# A nanobody against a helical face of gamma-glutamylcyclotransferase

This site on gamma-glutamylcyclotransferase poses a problem of mixed chemistry. Along one target helix, glycines and an alanine lie among tyrosines, leucines, an aspartate and arginines, so a binder has to cover nonpolar surface while accommodating charges of both signs.

The target sequence is: MRSSTSIESVFVFGSNLAGRHGKGAALWARRHRGAIYGRGVGPQGRAYAIPTKDRQLRVLPLAIIRGYVGDFLAYARLRAEQRFEVTPIGCGLAGYRPDQIAPMFAGAPANVILPDAFRALLASRP

The starting nanobody is: QVQLVESGGGVVQAGGSLRLSCAASGSNVIINTMAWYRQAPGNVRRLVAAIFSYIDIKNYEDSVRGRFTISRDNAENTVSLQMNSLKPEDTAIYYCNVYYFDFVEGKSLESWGQGTQVTVSS

Predicted starting complex, target first:
């Protein structure tokens, strides 16, 4: 039997399309999980960027964010051996409420770990 | 719901080429990922290649890297798989797959094509 092997977690954070990673979860990801300055979307290091703001740091519409969330879920589905820990993307500096963002994650694969608030909101749906 | 129409399979000699195509259609959906899987006799269905709508990443099974190219036409929601330098071990049923958000169901779902046979003879 192999010795205990920890499955490295991927930190999923809200970003801007320019990849500035200058504050909040994005800065933390750049400092601690290998997020890449200038890369605003997708996997980078031990992190994954979901854009919630454009290149000018203006908030993206919910419809656009949903597209990026969908790509993230599809990416995670293809990597069942990895664990993806999702932050409350869009609910910090971007200013959306959890009840506006959480529905985008409905049907997420098992290896996607959602914030408590998102899980609670998804569980209360009919 | 998403419907998928696959085409392009057939019989080819080793070293030859084939191009698979798959068109996706549906209402009240956003298609995120389009992919090709394959299943050889007696084996499980395995990912061959995947392409995403918003991130600039293409996934390939190791054994096809450099030989197969996945591409996507977003205007027509069509995915293609160009298969070059084909080998007998590429013989399988190839399935189109889409991962999408369904606004009626309120969640992400996937759909599968019916499959198209690719046979590579020595």

Residues are numbered sequentially along each chain, without an antibody numbering scheme. Every structure and every effect on binding here is computed, a model's judgment of the interface with no measurement behind it.

At the start, the binder's CDR1 and CDR2 loops gather around target D71 and A74, while CDR3 reaches target R66, R77 and the loop at A106. Each round is compared with the baseline, the best design so far.

## The CDR3 backbone and the surroundings of target D71

Round 1 makes S108K in CDR3, where the serine shares a backbone-to-backbone hydrogen bond with target A106. The result is predicted to be a much worse binder, and the change is dropped. The nanobody can no longer be placed reliably, so there are no new contacts to read. A long cation may fit poorly here, though that is conjecture.

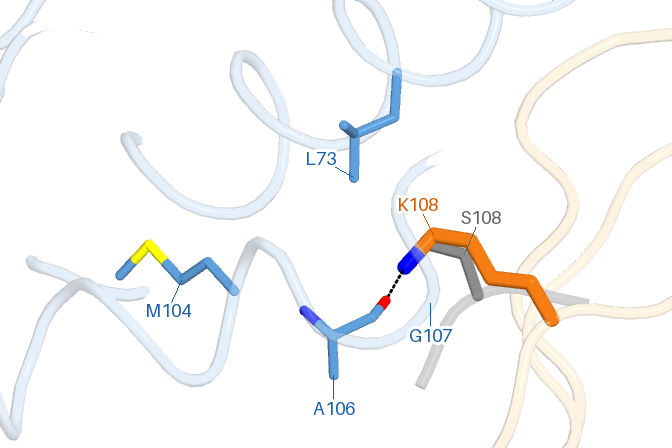
Binder change S108K beside target L73, M104, A106 and G107, with the old side chain gray, the new one orange and target residues blue. Here and below, any dashes link polar atoms that lie close in one sampled model; only those that persist from model to model count as bonds in the text.

Round 2 combines N32R, I55L and E105L. Binder N32 hydrogen-bonds to the backbone of target G67 and rests on G70, binder I55 touches target V41 and D71, and binder E105 grazes target R125. Predicted affinity falls sharply relative to the baseline, which stays as it is. Again no trustworthy complex emerges, and the blame cannot be divided among the three changes.

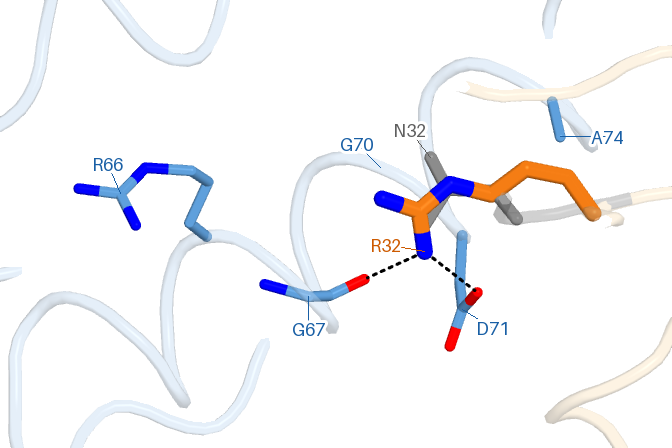
Binder change N32R with target R66, G67, G70, D71 and A74.

Round 3 pairs Y54R in CDR2 with F101W in CDR3. The tyrosine lies against target G67, Y68 and D71, bonding to D71 through its backbone, and the phenylalanine leans on target R66. With these changes, affinity is expected to increase, and the pair enters the baseline. Binder R54 forms a salt bridge with target D71, while W101 spans target R66 and M104. Either the charge pairing or the broader ring could outweigh the hydrogen bonds lost at binder N32 and S53.

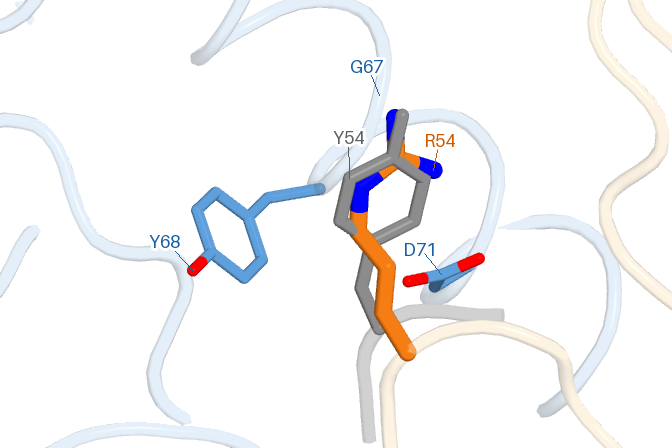
Binder change Y54R with target G67, Y68 and D71.

Round 4 tries N32D and K107R. In this baseline, binder N32 touches target G70 and hydrogen-bonds to D71, while binder K107 lies on target A106. The prediction is a neutral change, and neither is kept. The aspartate forms a salt bridge with target R66, and the arginine stays on A106. CDR2 gains hydrogen bonds to target D71 as binder Y99 and F103 lose packing, so gains and losses may cancel.

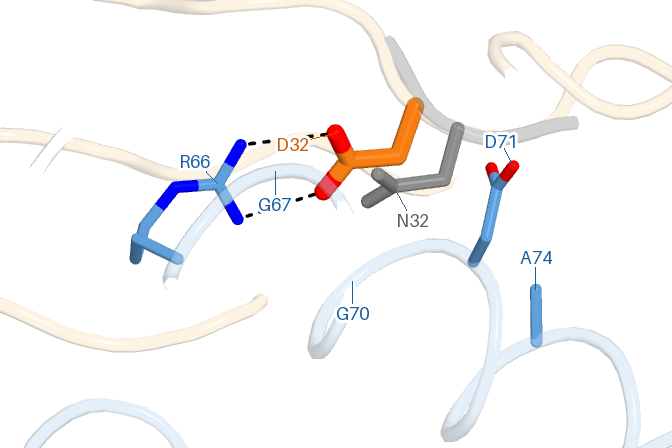
Binder change N32D with target R66, G67, G70, D71 and A74.

## Along the helix toward target R77 and L78

Round 5 brings R54N, Y99W and S108I. The arginine holds the salt bridge to target D71, the tyrosine covers target L73, A74 and R77, and the serine pairs with the backbone of target A106. Computed affinity drops far below the baseline, and the set is discarded. Binder N54 bonds to target G67 and D71, W99 additionally reaches target P109, and I108 keeps the backbone pairing. The salt bridge is gone, but added bulk at 99 or 108 could equally be responsible, and the contacts do not settle it.

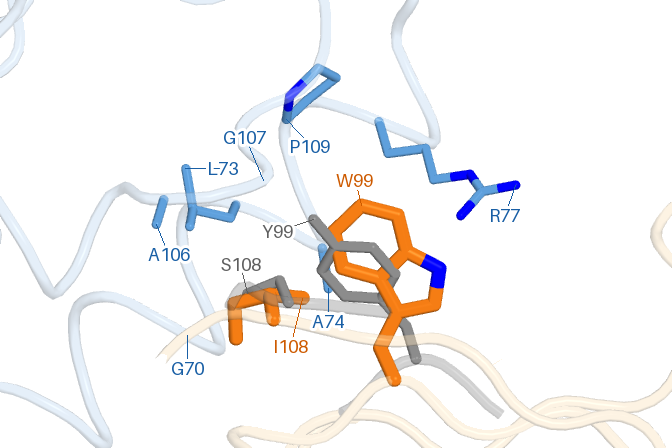
Binder changes Y99W and S108I with target L73, A74, R77, A106 and P109.

Round 6 makes N97G at the base of CDR3, where the asparagine only brushes target R77. With glycine here, affinity is expected to decrease, so N97 stays. The glycine has no persistent contact, binder R54 trades its salt bridge for a backbone hydrogen bond, and binder Y99 and F103 lose some packing. Such scattered effects suggest that the asparagine helps hold the loop in shape.

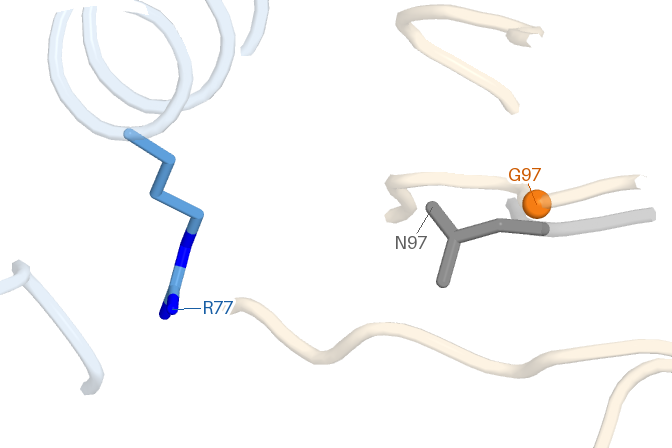
Binder change N97G with target R77.

Round 7 tests F52L in CDR2, where the ring covers target A74, Y75 and L78. This is predicted to be a far worse binder, and F52 is retained. Leucine still meets A74 and Y75 but no longer reaches L78. Hydrophobicity alone seems insufficient, and the patch probably needs the breadth of a flat ring.

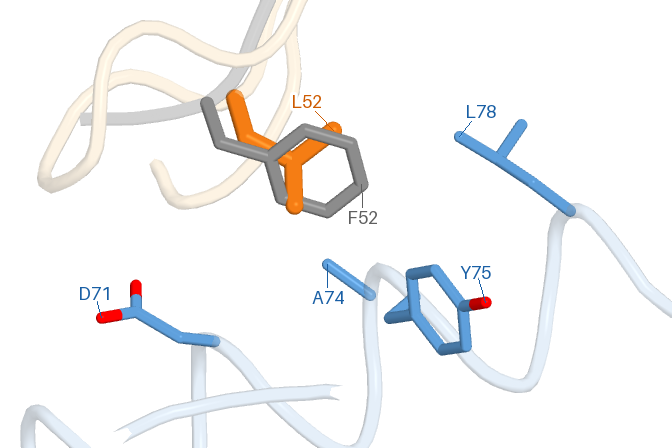
Binder change F52L with target D71, A74, Y75 and L78.

Round 8 combines R54H, I57L and Y99F. Binder R54 touches target G67 and pairs with D71, binder I57 meets target P43 and Y75, and binder Y99 lies over target L73, A74 and R77. Modelled affinity rises greatly, and all three changes join the baseline. The histidine fits against target G67, Y68 and D71, hydrogen-bonding to D71 and the G67 backbone, and binder N32 regains its own bond to G67. The leucine keeps only Y75, while the phenylalanine keeps the tyrosine's partners. Close polar pairing by histidine is an attractive explanation, although its share is not isolated. Evidently the salt bridge is dispensable.

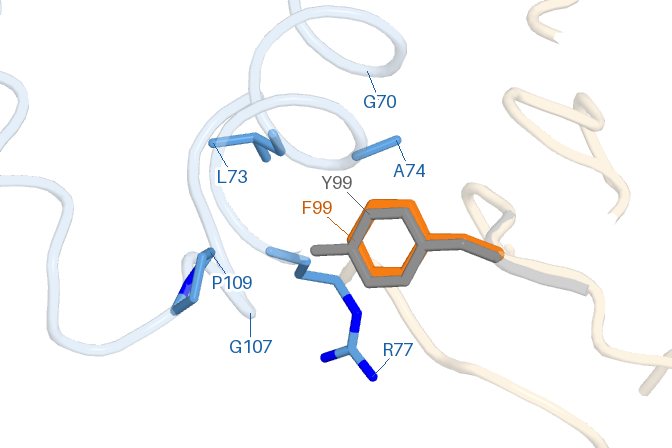
Binder change Y99F with target G70, L73, A74 and R77.

Round 9 makes T33M in CDR1, where the threonine touches only target A74. With methionine, affinity is expected to increase, and the change is carried forward. Binder M33 keeps A74 and extends to target L78. Its longer, flexible side chain probably buries more of the nonpolar patch that binder F52 and framework L47 also cover.

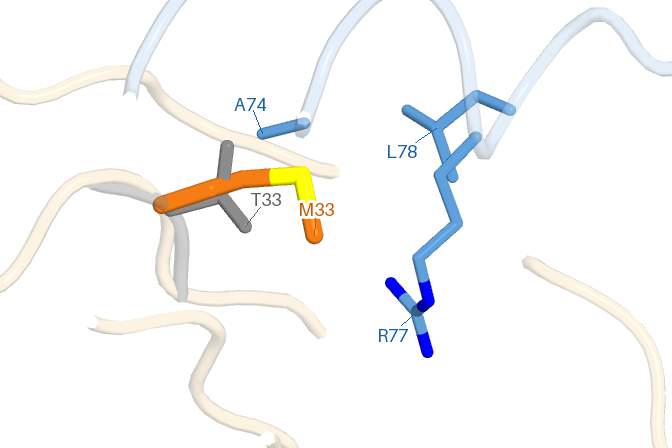
Binder change T33M with target A74, R77 and L78.

Round 10 tries N32P next door. The asparagine now rests on target G70 and D71 and hydrogen-bonds to both D71 and the G67 backbone. The prediction is a much worse binder, so the baseline stands. Proline preserves the packing but makes neither bond. Unlike the aspartate of round 4, it offers no substitute polar contact, and its ring may also strain the loop.

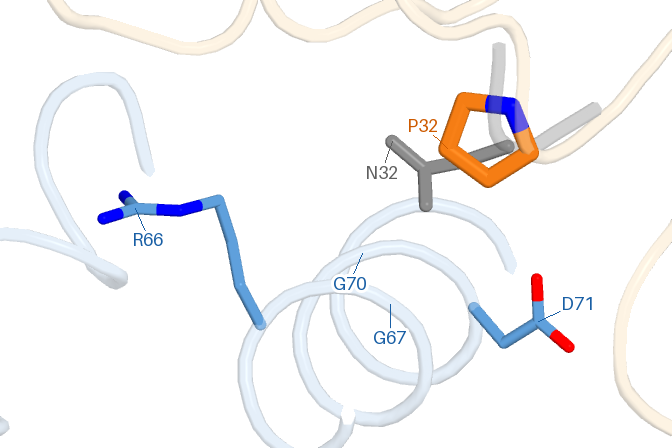
Binder change N32P with target R66, G67, G70 and D71.

## The CDR3 side chains and the rim

Round 11 pairs F99V with F103D. Binder F99 covers target L73, A74 and R77, and binder F103 leans on target R66. Predicted affinity is about level with the baseline, which is kept. The valine loses L73 and the aspartate finds no lasting partner. Meanwhile binder S108 gains hydrogen bonds to target R77 and binder L57 meets target P43, which may compensate.

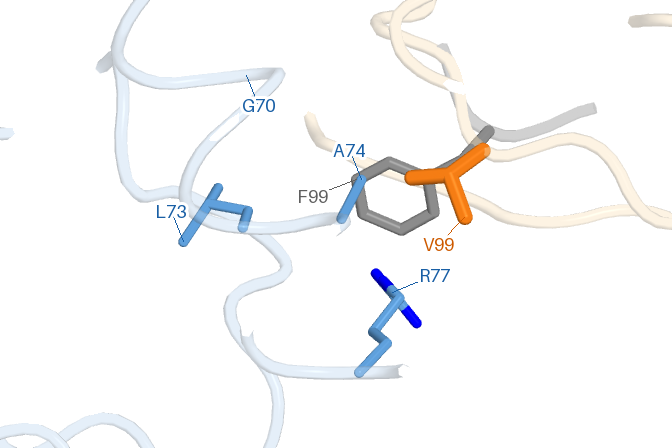
Binder change F99V with target G70, L73, A74 and R77.

Round 12 makes W101I, replacing the ring that spans target R66 and M104. With isoleucine, affinity is expected to decrease, and the tryptophan stays. Binder I101 touches target R66 and G70 but misses M104. A broad indole probably suits the long arginine and methionine side chains better than a short branched group does.

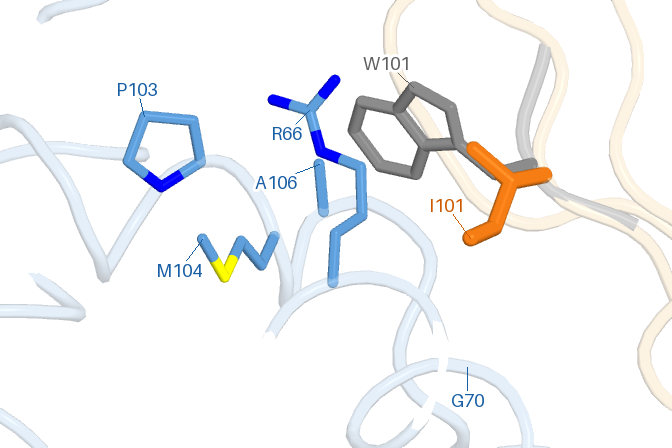
Binder change W101I with target R66, G70, P103, M104 and A106.

Round 13 makes F99Y, restoring the hydroxyl to the ring over target L73, A74 and R77. This is predicted to be neutral, and F99 remains. Tyrosine touches the same residues, so the hydroxyl seems unimportant. By inference, the gain in round 8 owes more to R54H, I57L or both.

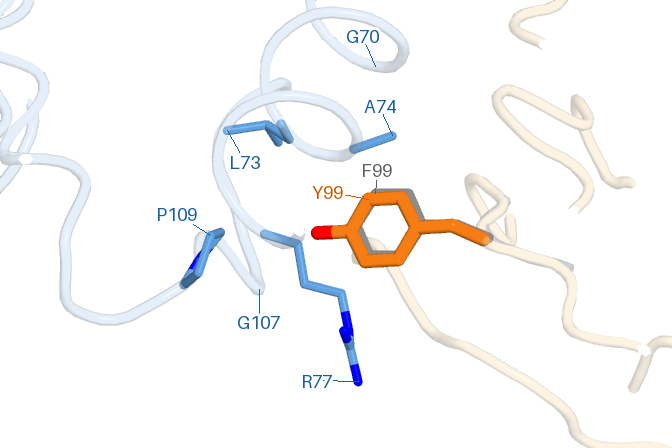
Binder change F99Y with target L73, A74, R77 and P109.

Round 14 combines N28G, E105L and K107R. Binder N28, in CDR1, has no regular partner, E105 skims target R125, and K107 lies on target A106. Computed affinity holds roughly steady, and the baseline is unchanged. Neither the glycine nor the leucine engages the target consistently, while the arginine adds target G107 to its contact with A106. These side chains are probably too peripheral to matter much.

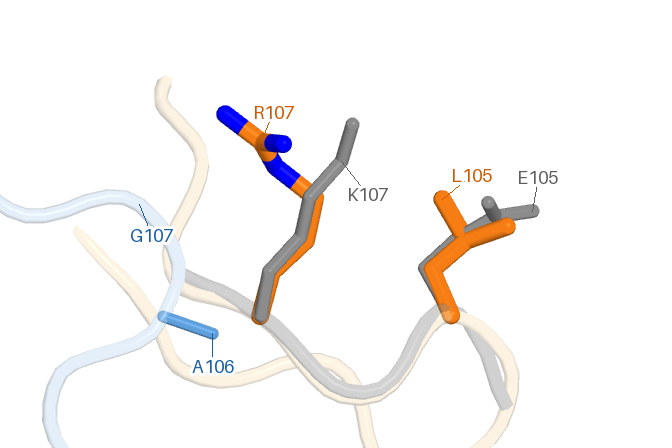
Binder changes K107R and E105L with target A106 and G107.

Round 15 makes F99V alone, removing the ring from target L73, A74 and R77. With this change, affinity is expected to stay put, and it is not adopted. As in round 11, contact with L73 disappears while binder S108 bonds to target R77 and binder L57 reaches target P43. That rearrangement therefore follows from the valine, and F103D appears to cost little alongside it.

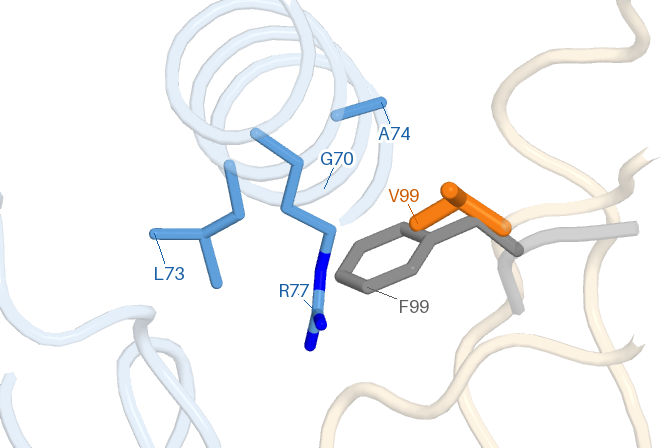
Binder change F99V with target G70, L73, A74 and R77.

## The interface as a whole

The best design carries T33M, Y54H, I57L, Y99F and F101W. It is predicted to bind far better than the starting nanobody, and its interface is modelled with confidence.

Its sequence is: QVQLVESGGGVVQAGGSLRLSCAASGSNVIINMMAWYRQAPGNVRRLVAAIFSHIDLKNYEDSVRGRFTISRDNAENTVSLQMNSLKPEDTAIYYCNVFYWDFVEGKSLESWGQGTQVTVSS

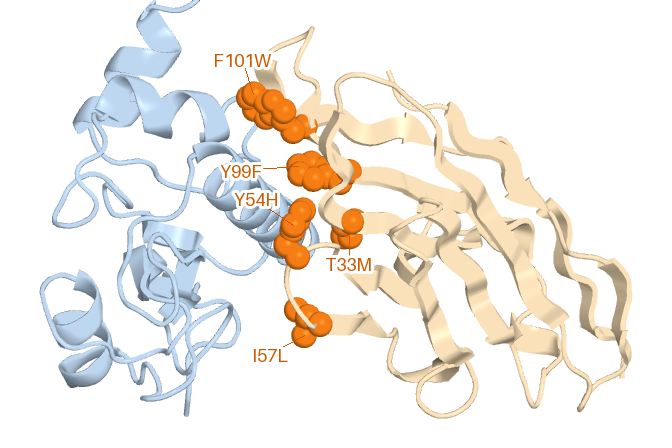
The whole final complex, with the target pale blue, the binder pale orange and side chains that differ from the start as orange spheres.

The predictions favor a binder that surrounds target D71 and the G67 backbone with hydrogen bonds, here from binder N32, H54 and the backbone of residues 53 to 55. Beside that polar center, they favor nonpolar side chains with reach: an aromatic ring at binder 52 and methionine at 33 over target A74, Y75 and L78, and tryptophan at binder 101 across target R66 and M104. The favored design also keeps binder N97 and E110 paired with target R77, and binder S108 on the backbone of target A106.

Binder position 99 accepts phenylalanine, tyrosine or valine, and positions 28, 103, 105 and 107 look tolerant in the combinations tried. The predictions argue against proline at 32, glycine at 97, lysine at 108, and smaller aliphatic replacements for the rings at 52 and 101.